Side-chain preferences of a nanobody modelled against an Aerococcus DUF2004 protein

The target was a DUF2004 domain-containing protein from Aerococcus.

Target sequence: MLNAQEYRKAKLIAAEMMDYFFNYRVKDLKLAVSFEADRLVIDLIGSMAEEPADIEEVMDQLQKPRQYEVEEYYEDLLGIREDLLNTEIIAAMIDEATYSFVDGKVQLELIRYIA

Starting nanobody, numbered sequentially like the target: EVQLVESGGGVVQPGGSLRLSCAASGFTISSYAMYWYRQAAGIERELIASILPRGRTAYVDSVKGRFTISRDNSENTMYLQMNSLRAEDTGLYYCAKAKYQYIAKPRFRESDVAVWGQGTLVTVSS

Modelled complex:
């Protein structure tokens, strides 16, 4: 059975990104959380009239490197602080992210390798 | 039809310079992440440089400070300025258009490329 901390991390990452799109009043949002053999994949797909105004800044923050050595610290911080999870903390916990907005559909994918 | 055409490859001595061009048609290059890859003989293709829609650039360590990726949106063309060339830079250079508008921390799979150019050969010989 997968580590309970990995399920908790997946929930917190997904919830933060859902809140992001909800703040932009996305019309609908489909979320898929997949635990594959060596990775967590989080997909968000939604409908919006216009892409989020700050998405470039969000993607810039997600460029920051993953921080394997401090993940226990960030996880503890996430558990204590439920009010907000900023994209810099998300960046420290993920390996890859992709984003597109085409024909009123937003698509965001986050990948975290579980080693 | 979406096409990418590389040019500017050639033979150069170590320490020399070349400027590669990637002319795009069928799409606007500033709307997608764009990449330069290279492939040396017997080695997998490797990502060496990227440029994002807002103009942010990134490089692998082996080319930092020597190579510069850029684009001219009015000519719909991407460039790679290669300075201080070394024998290890010899290979086939490809430009590539991503499937996605933005990619963060590309741990790169070739499956994320929508369109490849044909490649242009760079030979650095002493």
């Amino acid at each position: 059975m997968l580590n309970a901390q990995e399920y908790r991390k997946a929930k917190l990452i997904a919830a933060e990104m859902m809140d992001y799109f909800f703040n932009y009043r996305v019309k609908d949002l489909k979320l898929a959380v997949s635990f594959e053999a060596d990775r967590l994949v989080i997909d968000l797909i939604g409908s919006m009239a216009e892409e989020p105004a700050d998405i470039e800044e969000v993607m810039d923050q997600l460029q920051k490197p993953r921080q394997y050595e401090v993940e226990e610290y960030y996880e503890d911080l996430l558990g204590i602080r439920e009010d907000l999870l900023n994209t810099e903390i998300i960046a420290a916990m993920i390996d890859e992210a992709t984003y597109s907005f085409v024909d009123g559909k937003v698509q965001l994918e986050l990948i975290r390798y579980i080693a | 039809e979406v096409q990418l055409v590389e040019s500017g490859g050639g033979v150069v001595q170590p320490g020399g310079s070349l400027r590669l061009s990637c002319a795009a048609s069928g799409f606007t290059i500033s709307s997608y992440a764009m990449y330069w890859y290279r492939q040396a003989a017997g080695i997998e293709r490797e990502l060496i440089a990227s440029i994002l829609p807002r103009g942010r650039t990134a490089y692998v360590d082996s080319v930092k400070g020597r190579f510069t990726i850029s684009r001219d949106n009015s000519e719909n063309t991407m460039y790679l300025q290669m300075n201080s060339l070394r024998a290890e830079d010899t290979g086939l250079y490809y430009c590539a258009k991503a499937k996605y508008q933005y990619i963060a921390k590309p741990r790169f799979r070739e499956s994320d490329v929508a369109v490849w150019g044909q490649g242009t050969l760079v030979t650095v010989s002493s």

Every structure and every effect on binding described here was predicted by computation, and none was measured.

The first swap, Q101K in the binder's CDR3, was predicted to be beneficial for binding. The glutamine had paired its backbone with that of target strand residue Y99 and hydrogen-bonded to target S100 and F101. Lysine kept only the Y99 pairing, but also packed against that residue and formed a salt bridge with E51 in a target loop, which probably outweighed the lost bonds. This variant became the running best.

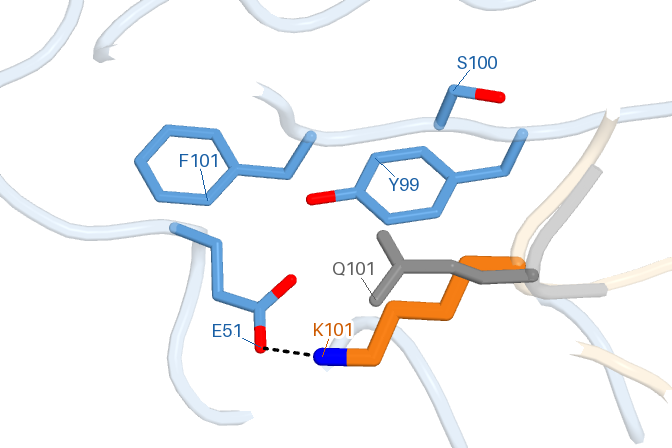
Q101K beside target E51, Y99, S100 and F101, with the old side chain gray, the new one orange and target residues blue. The close-ups each come from a single predicted structure, whose polar contacts are dashed; some don't hold up in repeat predictions, and the text doesn't count them.

The predicted outcome of Y100P, one position earlier, was a large loss of binding. The tyrosine had rested on target strand residue T98, whereas the variant could not be placed reliably. Proline lacks an amide hydrogen and restricts the backbone, so it may have disturbed the adjacent strand pairing.

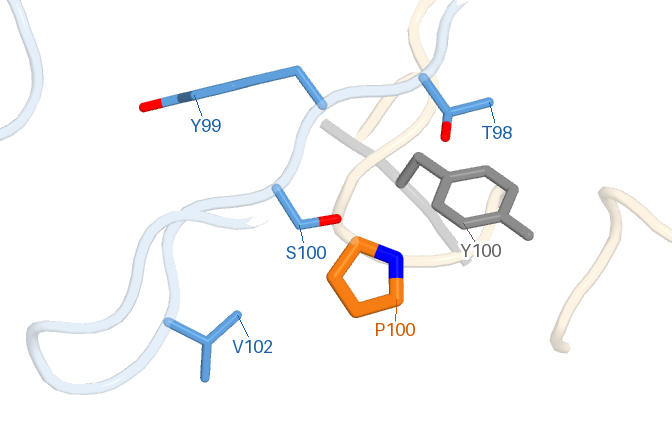
Y100P, superimposed on the earlier pose, with target T98, Y99, S100 and V102.

The Y100V variant was predicted to bind worse and was dropped. Valine still touched target T98, and binder A104 gained packing on target A97, but binder I103 lost its backbone hydrogen bond to target Q63. Merely touching T98 therefore seemed insufficient, and the larger ring may have helped to position the loop.

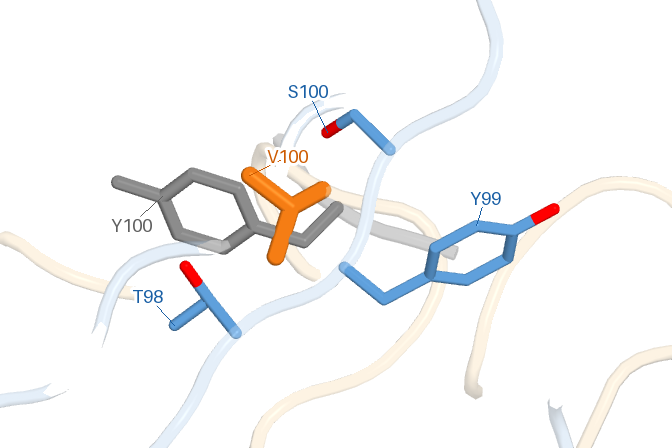
Y100V with target T98, Y99 and S100.

For predicted binding, R54K/K101L/R107M was strongly detrimental. In the running best, R54 in CDR2 and K101 and R107 in CDR3 had formed salt bridges with target E56, E51 and E96, respectively. The variant had no dependable placement. Removing positive charges opposite an acidic surface was a plausible cause, although no single swap could be blamed.

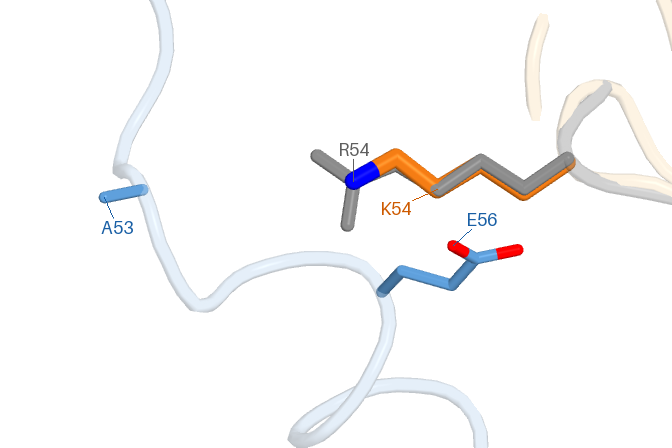
R54K, superimposed on the earlier pose, with target A53 and E56.

The computed outcome of Y100D/A104V/P106A, all in CDR3, was a loss of binding. Previously, Y100 had lain on target T98, A104 had packed against target helix residues L62 and Q63, and P106 had only grazed Q63. The new arrangement was too uncertain to explain the loss, though aspartate might have been unwelcome near so many acidic groups.

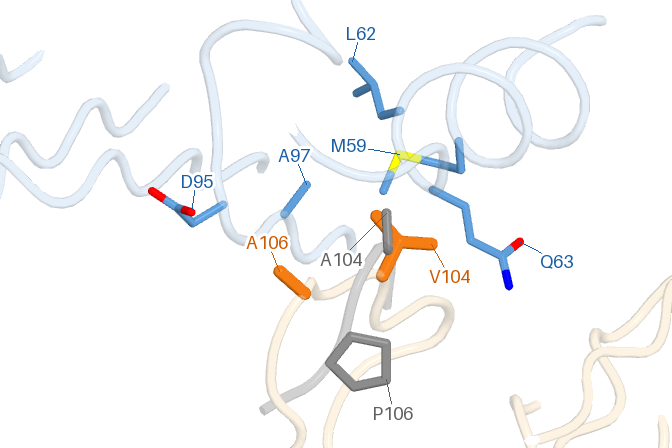
A104V/P106A with target M59, L62, Q63, D95 and A97.

The R107P variant was discarded, with far worse predicted binding. The arginine had packed against target E96 and Y113 and formed a salt bridge with E96, and no trustworthy complex emerged with proline. Either the missing charge or the constrained backbone could have been responsible.

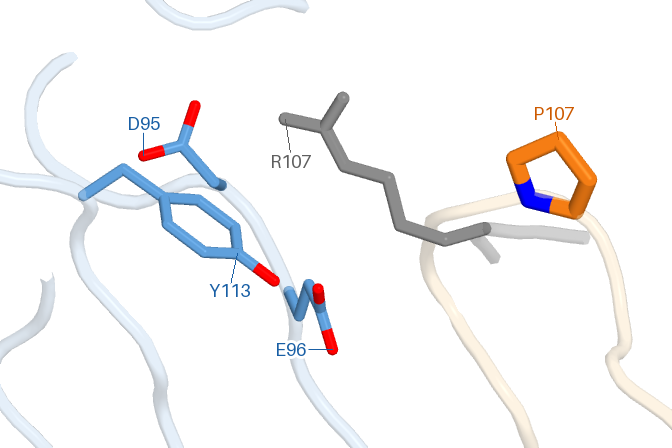
R107P with target D95, E96 and Y113.

As far as modelled binding went, Y100K was highly detrimental. The ring that had packed on target T98 was gone, and the binder's position became uncertain. Positive charge apparently helped only at particular sites, such as binder position 101, where an acidic partner lay within reach.

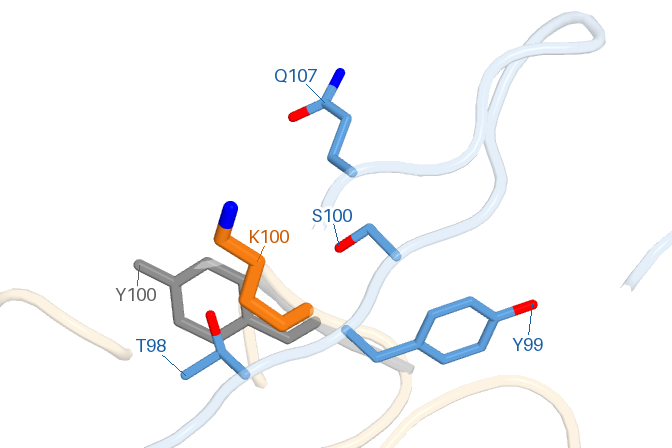
Y100K with target T98, Y99, S100 and Q107.

The outcome of A104V alone was no real change in predicted binding. Valine preserved the backbone pairing with target A97 and the packing on L62 and Q63, and added packing on target M59 and A97. The site evidently had room for more than alanine, but the added contact brought no clear benefit, and the running best retained A104.

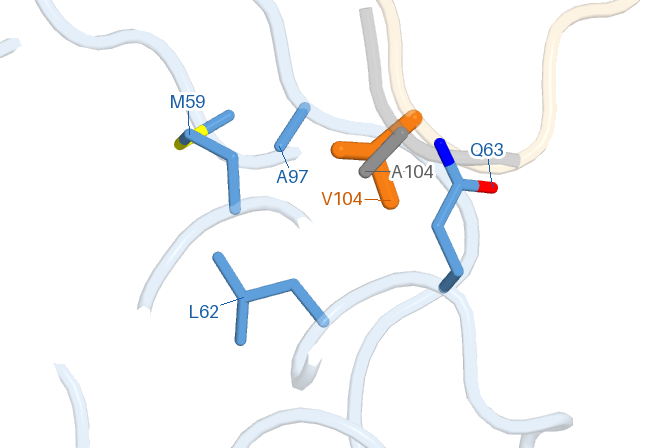
A104V with target M59, L62, Q63 and A97.

The A58D/A104L/P106R variant was predicted to bind far better and became the running best. Leucine reached target M59, L62, Q63 and A97, as valine had, and kept the backbone pairing. Where proline had brushed target Q63, R106 packed against target E96 and formed a salt bridge with it. Position 58 in CDR2 made no lasting contact before or after. Elsewhere, binder R54 and K105 gained hydrogen bonds to the backbones of target E56 and L62, respectively, while binder R56 lost its salt bridge to target D60 and binder I103 lost its contacts with target Q63 and T98. The new charge pair and the larger aliphatic group could both have contributed.

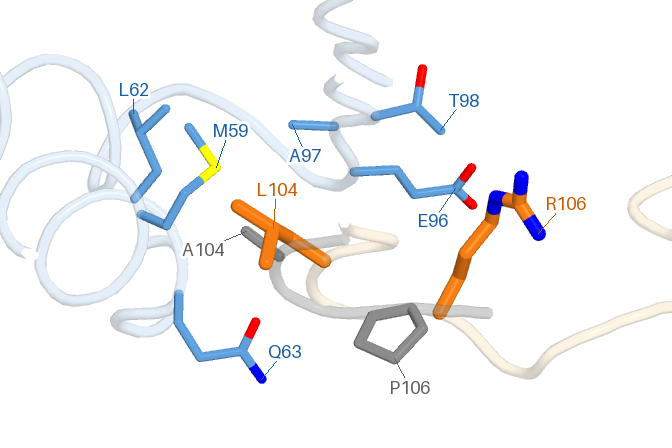
A104L/P106R with target M59, L62, Q63, E96, A97 and T98.

For computed binding, the reversal R106P was severely detrimental. It removed the side chain that had paired with target E96, and the binder could no longer be placed with confidence. Because D58 and L104 remained, this isolated R106 as important in the new background, without showing that its companions were dispensable.

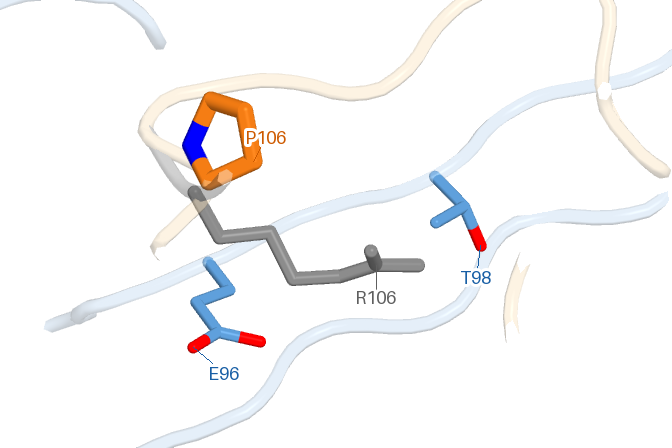
R106P with target E96 and T98.

The predicted outcome of A33I/L52T, in CDR1 and CDR2, was a gain in binding, and both swaps were carried forward. Neither position touched the target steadily in either form. Binder Y32, however, now packed on target V102, while binder R54 lost its hydrogen bond to the backbone of target E56. The benefit was presumably indirect, perhaps a repositioning of CDR1, and could not be assigned to either swap.

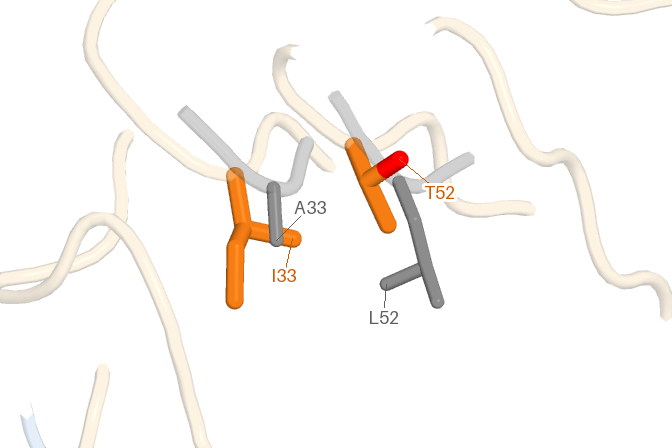
A33I/L52T, with no target residue close enough to be drawn.

The Y100F/L104K variant was modelled as binding far worse and was set aside. Phenylalanine packed on target T98 and Y99, and binder I103 regained contact with T98. Lysine formed a salt bridge with target D60 and retained the backbone pairing, but gave up leucine's packing on target L62 and A97. A charge may have been costly in that partly nonpolar site, although loss of the tyrosine hydroxyl could also have mattered.

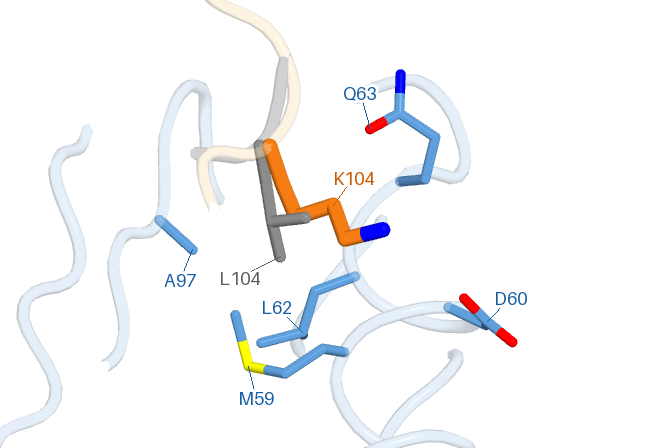
L104K with target M59, D60, L62, Q63 and A97.

In terms of predicted binding, Y32P/L104F was strongly detrimental. Proline lost the tyrosine's contact with target V102, and phenylalanine stayed against target M59, Q63 and A97 but no longer packed on L62. A rigid ring may have fitted less well than leucine, but its effect could not be separated from the change in CDR1.

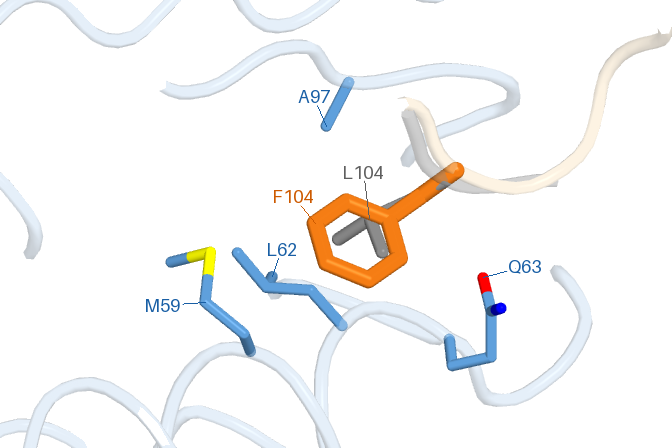
L104F with target M59, L62, Q63 and A97.

The result of Y100T/R106N was a large loss of computed binding. The swaps removed the ring lying on target T98 and the charge paired with target E96, and no reliable binding geometry was found. This agreed with the earlier single swaps at both positions.

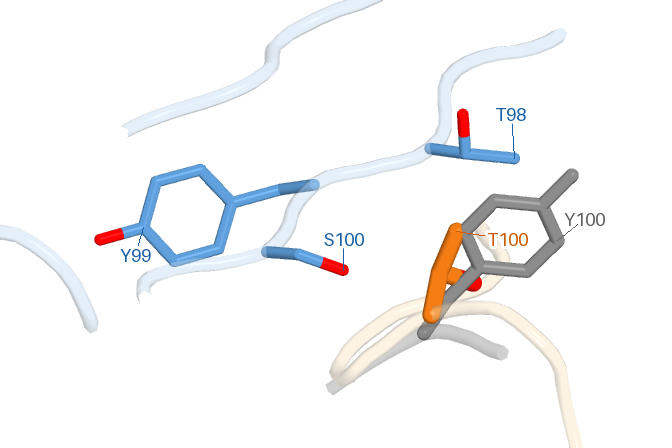
Y100T with target T98, Y99 and S100.

The R54L/Y102H/K105D variant was dropped, being predicted to bind far worse. Binder R54 had formed salt bridges with target E56 and D60, and binder Y102 had packed on target M59 and Y99. Binder K105 had hydrogen-bonded to the backbone of target L62, K64, A91 and I94. The new contacts could not be established, but aspartate cannot donate hydrogen bonds to carbonyl oxygens as lysine does, making it a plausible contributor alongside the other swaps.

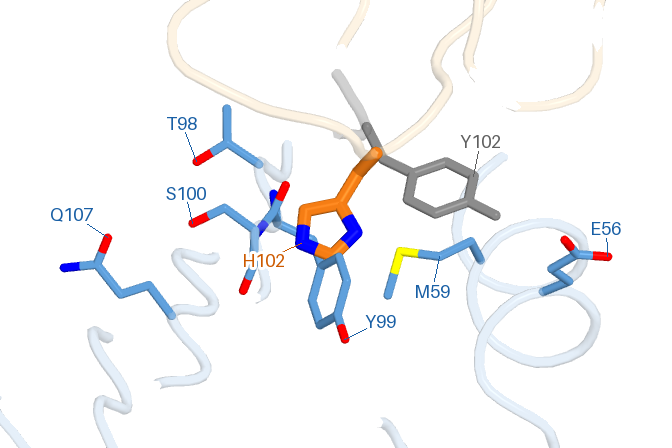
Y102H, superimposed on the earlier pose, with target E56, M59, T98, Y99, S100 and Q107.

For expected binding, Y32M/Y100Q/Y102L was highly detrimental. Methionine lost the contact with target V102, whereas Q100 still met target T98 and L102 kept its predecessor's contacts with target M59 and Y99. Binder I103 gained packing on T98, but binder R54 no longer packed on target E56 and binder K105 lost its backbone hydrogen bond to target Q63. The tyrosines may collectively have provided a fit that more flexible side chains could not reproduce.

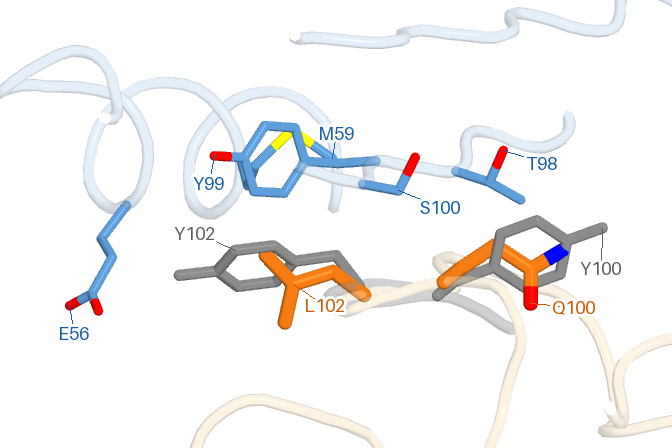
Y100Q/Y102L with target E56, M59, T98, Y99 and S100.

The predicted outcome of F108A in CDR3 was a gain in binding, and the swap was kept. Neither side chain made steady contact with the target, but binder Y100 now packed on target Y99 as well as T98. Removing the bulky ring may have let the loop settle against the strand.

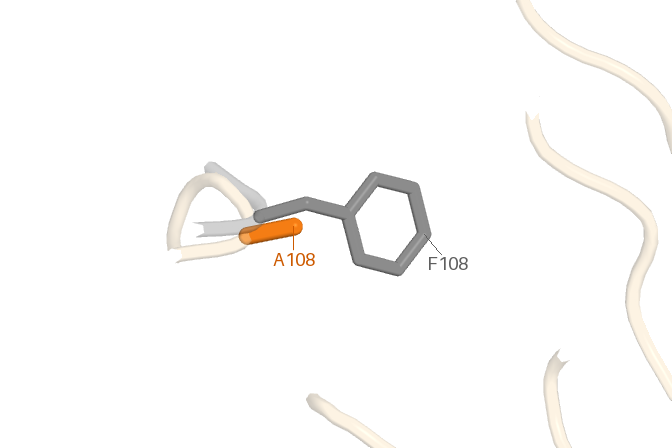
F108A, with no target residue close enough to be drawn.

The best design overall carried A33I/L52T/A58D/Q101K/A104L/P106R/F108A. Its interface was modelled with confidence, and it was predicted to bind far better than the starting nanobody.

Final sequence: EVQLVESGGGVVQPGGSLRLSCAASGFTISSYIMYWYRQAAGIERELIASITPRGRTDYVDSVKGRFTISRDNSENTMYLQMNSLRAEDTGLYYCAKAKYKYILKRRARESDVAVWGQGTLVTVSS

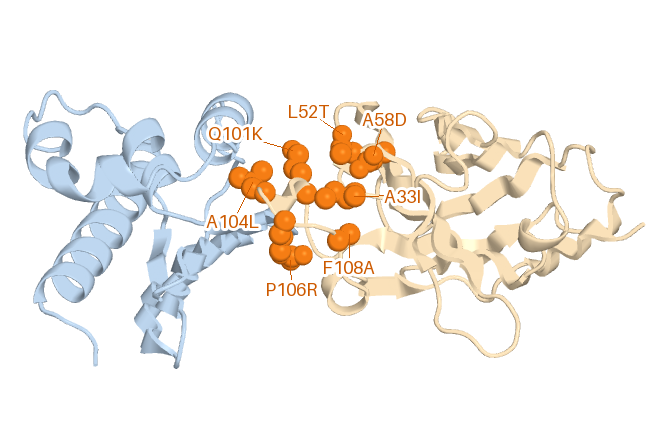
The final complex, with the target pale blue, the binder pale orange and side chains that differ from the start shown as orange spheres.

Taken together, the predictions favored a CDR3 that paired its backbone with the target strand, through binder positions 101 and 102 at Y99 and position 104 at A97. Around this pairing they favored basic side chains facing acidic ones: binder K101 at target E51, binder R106 and R109 at target E96, and binder R54 near target E56 and D60. Single swaps supported K101 and R106. The case for R54, for Y102 against target M59 and Y99, and for K105 against the target backbone rested on contacts and combined swaps, and R109 was never varied.

The predictions also favored tyrosine at binder position 100 and, less directly, tyrosine at 32 against target V102 and an aliphatic residue such as leucine at 104, between the target's helix and strand. Away from direct contact, they preferred alanine to phenylalanine at 108, and favored I33 together with T52. They disfavored proline at 100 or 107, a return to proline at 106, and every variant that replaced Y100. Lysine and phenylalanine at 104 also appeared best avoided, although each was tried only alongside another swap.